The starting design is an antibody Fv set against an antibiotic biosynthesis monooxygenase from Bacteroidota, where it covers a helix, the loop after it and the adjoining strand. All structures and outcomes here are computational predictions, and none comes from an assay.

Target: MMIRIAEIEVDSAYLDDYIAILKEEAAASVLSEPGVICIYPMFQRETPSAVRLLEIYASQAAYESHLQSPHFLHYKSATRHMVKSLNLIDMEAIDPLSMSQVFAKVHAPQVE

Starting Fv: VH: DVQLQESGPSLVKPSQTLSLTCSVTGDSTTSNGLSWIRKFPGNRLEYMGYVFQDGATGYNPSLKSRISITRDTSKNQYYLDLNSVTTEDTATYYCANWNFDYWGQGTLVTVSA VL: DIVLTQSPATLSVTPGNSVSLSCRASQSVKNYVHWYQQKSHESPRLLIKYASRLHSGIPSRFRGRGRGTRFRLSINSVETEDFGMYFCQQTKPDLLTFGGGTKLEIK

Predicted structure:
């Protein structure tokens, strides 16, 4: 299992366009690629142009396949001039057994 | 700021391998990929391919059988190898960062007997 | 492959006059077209992003427009520093391509 944080600095003039394209890519990846376990886009509340992604791939091979997907290639090409910088930080899970429970709670129906 | 510079031989014989280096200086941790582009005599530009931060590559299909783009993160250098060159590979070769904000100055490579 | 056809191949202009350069795509590229200037013995310089957005530091006399398959770069009141090559580039699909270029030269 491959876990990564992407740190992306977006040109603020293009932020709305970038977010729309990123949402489309993230959704397509998770829906169509079983090996893409998680692409969870976030932005810094006080500085929305500072975008962060939690990325989880089933394997190195799943990641390599993702890089050749039409939706990823479209995202990289379309946003090429919107991104000021990218930093990819490899991560290790501290407690992989509890992480599935965390994500299950996010999708659970709300019961009042 | 990022600075890029191409280096390598200016003359290569037909059938040999053209090998170029792109050296990156400045704020290189903000780079998310590096591309190679060439300009032929007559001013035609051709995108050759890229290498991503983690070594993944994408190549122009017309070059796929002959091209290799690699990197050495410890030296912050990127490499272009083009095999089996002909006189039609004579061009000015550029490296550029992913969003094309920064280009190297270009290096002319002549392929001739 | 998406082919970008630029016209005219060469455009002669007297400084102070305005010009318009054309870029046509063989299929729709939405607004994912970018314009570059390249002067003799220099590297390409980005001018316009996403068809119409001026890149940082580029003079306002440059203007881009277009969407789909037809794009234009305009230069109002051409200055002597503007002579050189102009290229369009598309980044919509998997493989990006450049147009054949337009040479802007003094009349």
């Amino acid at each position: 299992m491959m876990i990564r944080i992407a740190e992306i600095e977006v040109d603020s003039a293009y932020l709305d366009d970038y977010i729309a394209i990123l949402k489309e890519e993230a959704a397509a990846s998770v829906l169509s690629e079983p090996g893409v376990i998680c692409i969870y886009p976030m932005f810094q509340r006080e500085t929305p142009s500072a975008v962060r992604l939690l990325e989880i791939y089933a394997s190195q091979a799943a990641y390599e396949s993702h890089l050749q997907s039409p939706h990823f290639l479209h995202y990289k090409s379309a946003t090429r001039h919107m991104v000021k910088s990218l930093n990819l930080i490899d991560m290790e899970a501290i407690d992989p057994l509890s992480m599935s429970q965390v994500f299950a709670k996010v999708h659970a129906p709300q019961v009042e | 700021d990022v600075q890029l510079q191409e280096s390598g031989p200016s003359l290569v014989k037909p059938s040999q391998t053209l090998s170029l280096t792109c050296s990156v200086t400045g704020d290189s941790t903000t780079s998310n990929g590096l591309s190679w582009i060439r300009k032929f005599p007559g001013n035609r530009l051709e995108y050759m391919g890229y290498v991503f931060q983690d070594g993944a590559t994408g190549y122009n299909p017309s070059l796929k059988s002959r091209i290799s783009i690699t990197r050495d993160t410890s030296k912050n250098q990127y490499y272009l190898d083009l095999n089996s060159v002909t006189t039609e590979d004579t061009a000015t070769y550029y490296c550029a960062n992913w969003n094309f904000d920064y280009w190297g100055q270009g290096t002319l490579v002549t392929v001739s007997a | 492959d998406i082919v970008l056809t630029q016209s005219p191949a060469t455009l002669s202009v007297t400084p102070g006059n305005s010009v318009s350069l054309s870029c046509r795509a063989s299929q729709s590229v939405k607004n994912y077209v970018h314009w570059y200037q390249q002067k003799s013995h220099e590297s390409p310089r980005l001018l316009i992003k996403y068809a119409s957005r001026l890149h940082s530091g580029i003079p306002s006399r440059f203007r881009g427009r277009g969407r789909g398959t037809r794009f234009r770069l305009s230069i109002n009141s051409v200055e002597t520093e503007d002579f050189g090559m102009y290229f369009c580039q598309q980044t919509k699909p998997d493989l990006l391509t450049f147009g054949g270029g337009t040479k802007l030269e003094i009349k």

Numbering is sequential along each chain. Binder residues carry VH or VL, and unprefixed residues are the target's. VL H34, VL K49, VL Y50 and VH F100 surround H81, while VH W98 lies against K76 and R80. The first two VH loops reach the strand from S85 to L88, and VL K49 and VL R53 form salt bridges with D11 and D17, respectively.

Design 1 combines VH T30K, VH F52N and VH W98D. The threonine touches S85, the phenylalanine K76, and the tryptophan K76 and R80. The set is predicted to be tolerated, with no real change, so the start remains the running best. The lysine still meets S85, the asparagine hydrogen bonds to K76, and the aspartate forms salt bridges with K76 and R80. Polar contacts may roughly offset the lost aromatic packing here.

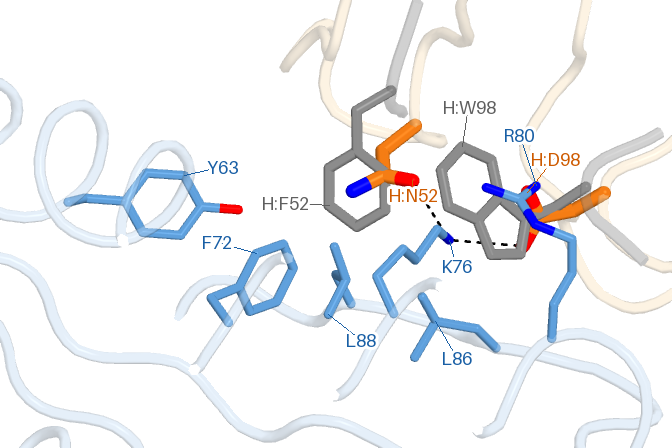
VH W98D and VH F52N near K76 and R80, with old side chains gray, new ones orange and target residues blue. In every panel, a dashed line is a polar contact in that particular model; the text counts only contacts that most of the models share.

Design 2 makes VH S31R, VH S35L and VH T57S, at residues that only graze L86, R80 and Q68, respectively. It is much less likely to bind, by the model. No reliable pose emerges, so crowding by the larger side chains is only a guess.

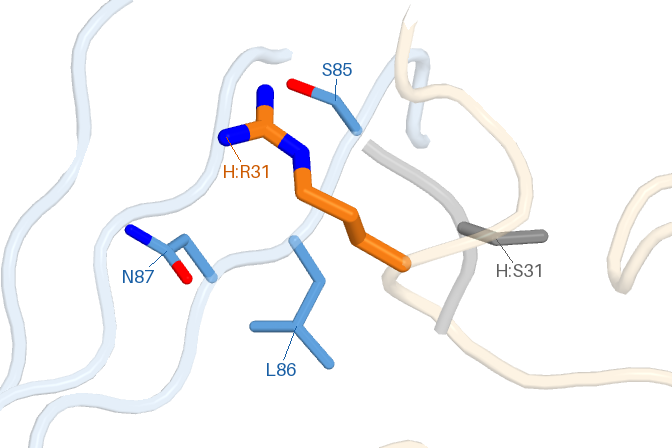
VH S31R beside S85, L86 and N87.

Design 3 takes VH F52N alone, replacing the ring that rests on K76. This is computed to be unfavorable, and the Fv cannot be placed with confidence. The ring's packing probably matters, and the accompanying mutations in design 1 may have compensated for its loss.

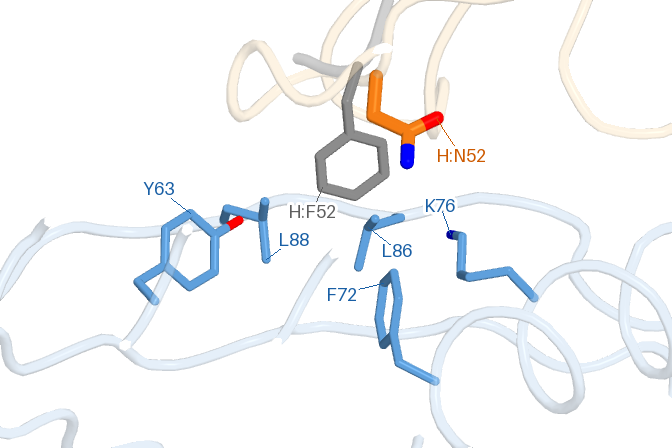
VH F52N laid onto the earlier pose, near F72, K76 and L86.

Design 4 brings together VH T30K, VH A56V and VL T91S. VH T30 touches S85, VH A56 hardly reaches L67, and VL T91 packs and hydrogen bonds with S77. The combination is predicted to be strongly advantageous and becomes the running best. The valine now sits against L67, while the lysine and serine make only glancing contacts. VH T29 gains a backbone hydrogen bond with L86, although VH D54 loses its salt bridge to R4. Better hydrophobic contact with L67 is a plausible contributor, but no mutation is isolated.

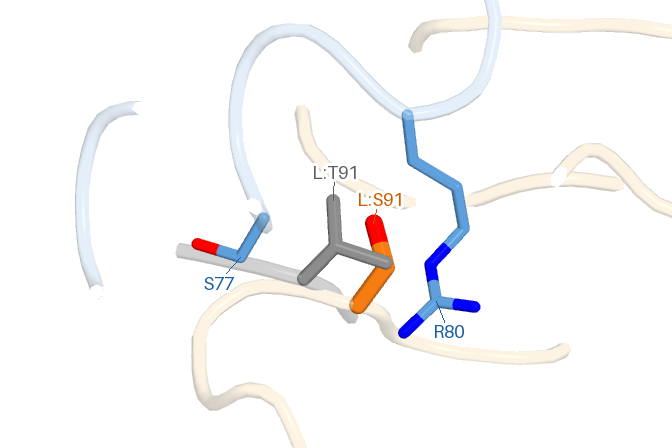
VL T91S beside S77 and R80.

Design 5 pairs the reversion VH K30T with VL Y50E and VL K92S. VH K30 brushes K84 and S85, and the VL K92 backbone bonds to S77. VL Y50 packs against Y14, H81 and M82 and hydrogen bonds to the backbone of A78 and H81. The result is computed to be highly unfavorable, with no dependable pose. A carboxylate in the tyrosine's partly hydrophobic niche is the likeliest cause, though the others may contribute.

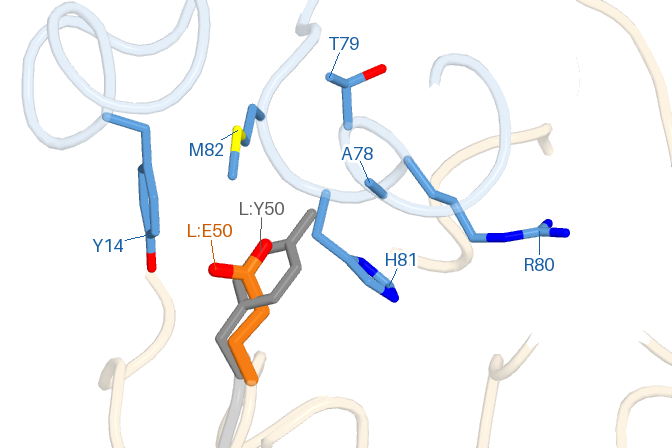
VL Y50E laid onto the earlier pose, among Y14, A78, H81 and M82.

Design 6 changes only that tyrosine, with VL Y50M. By the model, it is less likely to bind. Methionine merely skims Y14, H81 and M82, and both backbone hydrogen bonds disappear. Hydrophobicity alone seems insufficient where tyrosine supplies both a flat ring and a hydroxyl.

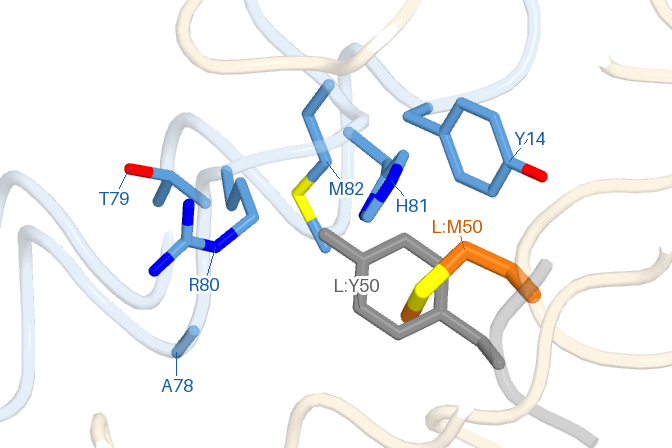
VL Y50M among Y14, A78, H81 and M82.

Design 7 carries VH S35K, VH D54E and VL Y32F. The serine sits at the fringe of R80, the aspartate touches L67 and pairs with K76, and the tyrosine lies against H74 and A78. These mutations are predicted to be severely damaging. There is no trustworthy pose to interpret, but a lysine near R80 could bring both crowding and charge repulsion.

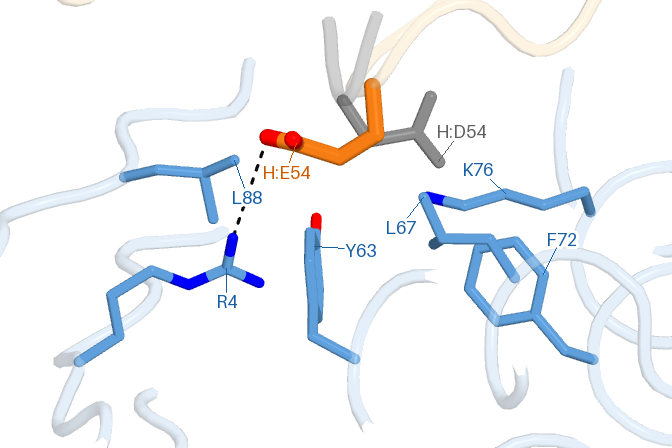
VH D54E near R4, Y63, L67 and K76.

Design 8 introduces VH T29K, VH V56I and VL D94S. The threonine touches N87 and shares a backbone bond with L86, the valine meets L67, and the aspartate's backbone bonds to R80. This set is computed to be unfavorable. The lysine preserves the threonine's contacts and the isoleucine adds E64, but the serine loses the R80 bond. Several other VH contacts with L86 also go, so a looser fit along the strand may be involved.

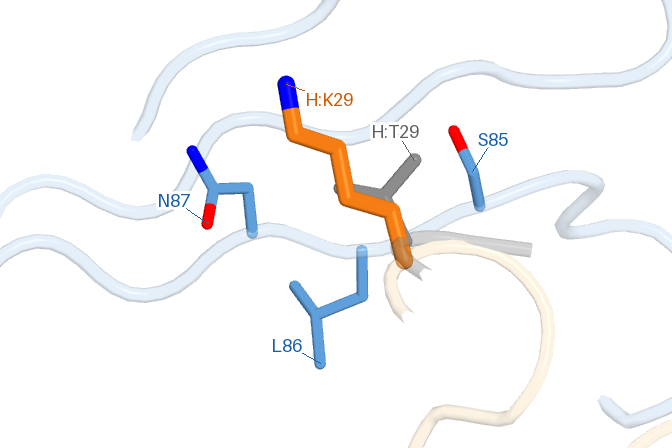
VH T29K alongside S85, L86 and N87.

Design 9 has VH N32A, VH G33Y and VH W98D. The asparagine touches S85 and L86 and bonds to the L86 backbone, the glycine has no consistent contact, and the tryptophan covers K76 and R80. The model makes this design less likely to bind. Alanine retains L86 and tyrosine reaches K76, but aspartate keeps only the backbone bond to R80. Losing the tryptophan's packing with no salt bridges in return may explain it.

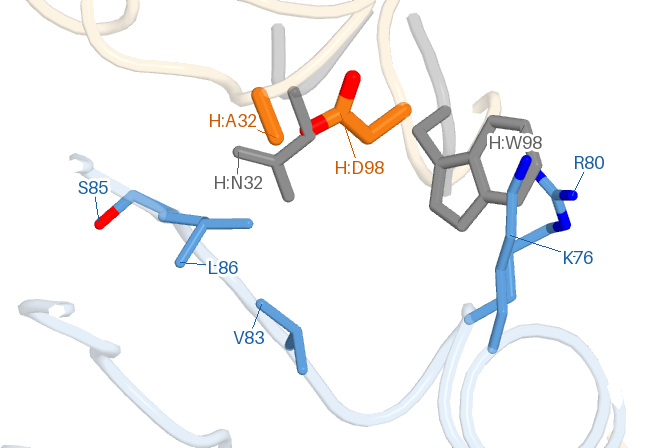
VH W98D and VH N32A near K76, R80, S85 and L86.

Design 10 makes VH N32A by itself, removing the amide that bonds to the L86 backbone. It is predicted to be advantageous and becomes the running best, added to the mutations of design 4. The alanine packs against L86, and VH K30 takes over from VH T29 in the backbone pairing with that residue. VH S35 and VH Y47 gain hydrogen bonds to R80, while VH D54 loses its salt bridge to K76. The smaller side chain probably lets VH settle into a better position.

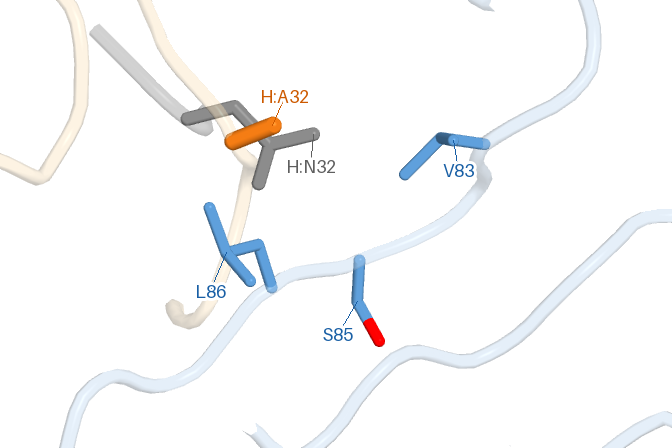
VH N32A beside V83, S85 and L86.

Design 11 combines VH G33Y, VL P93D and VL D94P. The glycine has no lasting partner, the proline grazes S77, and the aspartate's backbone bonds to R80. Together they are computed to be unfavorable. The tyrosine meets R80, the new aspartate stays marginal, and the new proline touches L73 without the R80 bond. VH Y47 also loses R80, suggesting that the network around this arginine is disturbed.

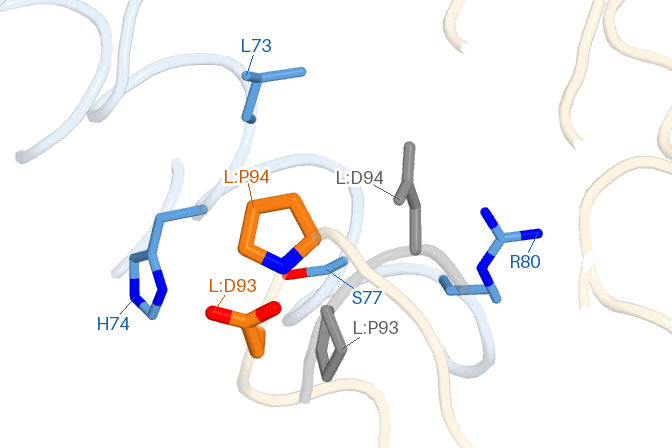
VL D94P and VL P93D near L73, S77 and R80.

Design 12 repeats VH G33Y and VL D94P, now with VL R53K, where the arginine rests on Y14 and pairs with D17. Binding is far less likely, by the model. Lysine keeps Y14 but misses D17, perhaps because it is shorter. The tyrosine lies against K76 and L86, the proline finds no steady partner, and both VH S35 and VH Y47 lose R80. Losses on both chains probably add up.

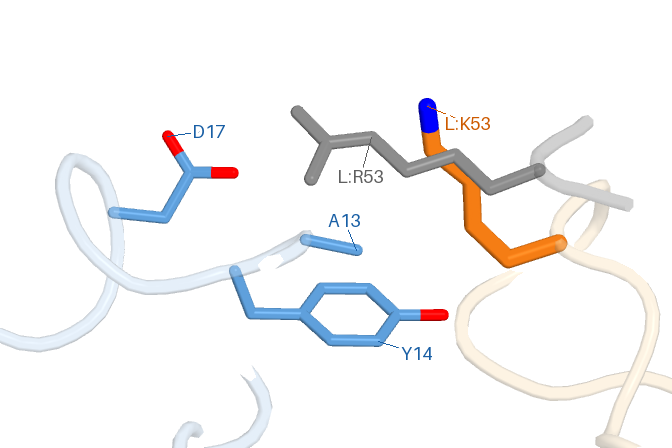
VL R53K beside A13, Y14 and D17.

Design 13 makes VH S28R, VH K30N and VH S35V. VH S28 has no regular contact, VH K30 touches S85 and pairs with the L86 backbone, and VH S35 hydrogen bonds to R80. The trio is predicted to be very damaging. The asparagine keeps the backbone pairing, but the arginine lands near the positive K84 and the valine has no hydroxyl for R80. Repulsion and lost hydrogen bonding are both plausible causes.

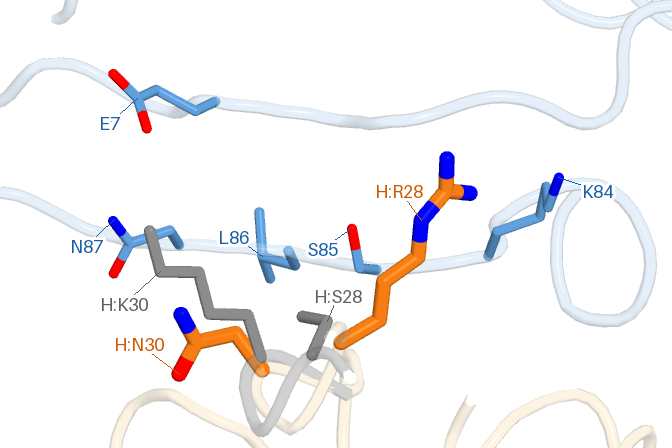
VH K30N and VH S28R near K84, S85 and L86.

Design 14 carries VH S31F, VH W98D and VL P93D. The serine skims S85 and L86, the tryptophan spans K76 and R80, and the proline brushes S77. It is computed to be unfavorable. VH D98 forms salt bridges with both basic residues, while the other new side chains hardly engage. VH S35 and VH Y47 lose their bonds to R80, which may outweigh the charge pairing.

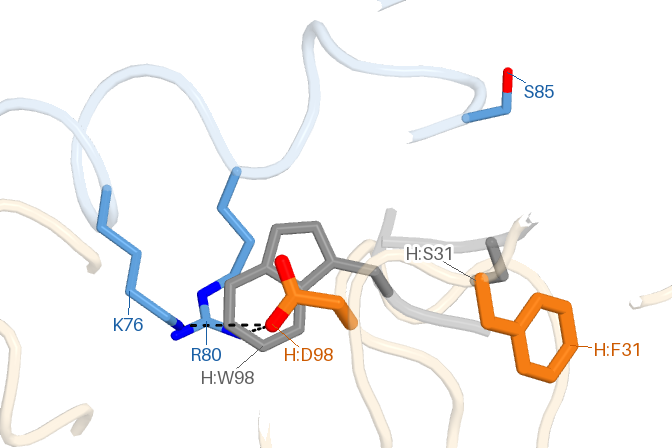
VH W98D and VH S31F near K76, R80 and S85.

Design 15 isolates VH W98D, taking the indole off K76 and R80. The mutation is predicted to be strongly damaging. Both salt bridges form, yet the packing goes, as do the R80 bonds from VH S35 and VH Y47. Design 1 had neither bond to lose, which may partly explain its tolerance. The contacts do not clearly explain why design 14 suffers less.

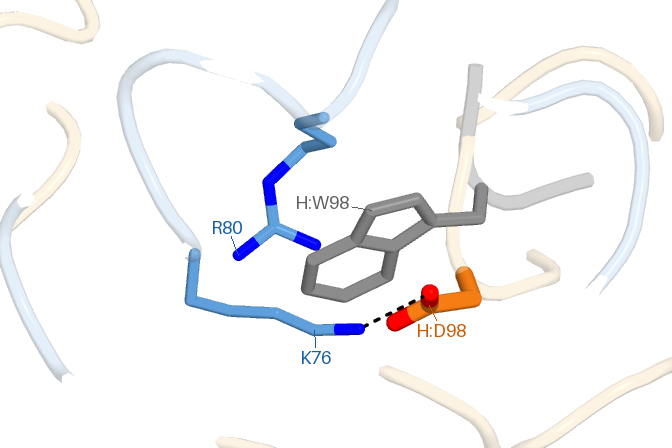
VH W98D beside K76 and R80.

The overall best is design 10, carrying VH T30K, VH N32A, VH A56V and VL T91S. By the model it is much more likely to bind than the start, though confidence in its interface is only moderate.

Final Fv: VH: DVQLQESGPSLVKPSQTLSLTCSVTGDSTKSAGLSWIRKFPGNRLEYMGYVFQDGVTGYNPSLKSRISITRDTSKNQYYLDLNSVTTEDTATYYCANWNFDYWGQGTLVTVSA VL: DIVLTQSPATLSVTPGNSVSLSCRASQSVKNYVHWYQQKSHESPRLLIKYASRLHSGIPSRFRGRGRGTRFRLSINSVETEDFGMYFCQQSKPDLLTFGGGTKLEIK

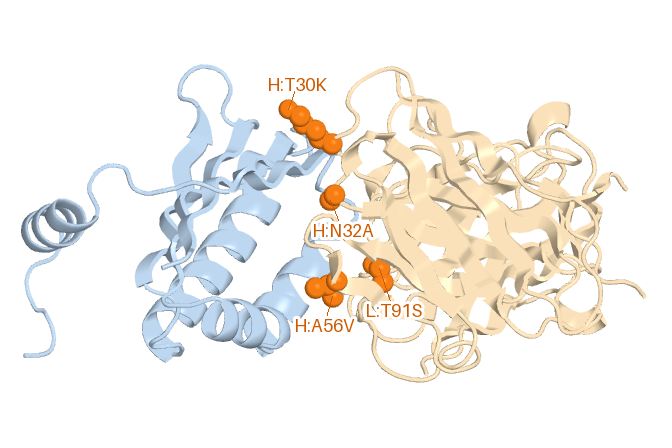
The final complex, with the target pale blue, the binder pale orange and the side chains that differ from the start as orange spheres.

Against this target, the predictions favor a binder that encloses R80 and H81 with aromatic packing and hydrogen bonds. Single mutations support tyrosine at VL 50 against Y14, H81 and M82, tryptophan at VH 98 across K76 and R80, phenylalanine at VH 52 by K76, and a small alanine at VH 32 against L86. With less certainty, since the evidence comes from combinations, they favor valine at VH 56 for L67, serine at VH 35 for R80, and arginine at VL 53 for D17.

They disfavor trading those aromatic rings for smaller or charged side chains, even when salt bridges result. Larger residues at VH 33 or VH 35, proline at VL 94 and arginine at VH 28 near K84 appear only in combinations computed to be unfavorable, so they are also best avoided.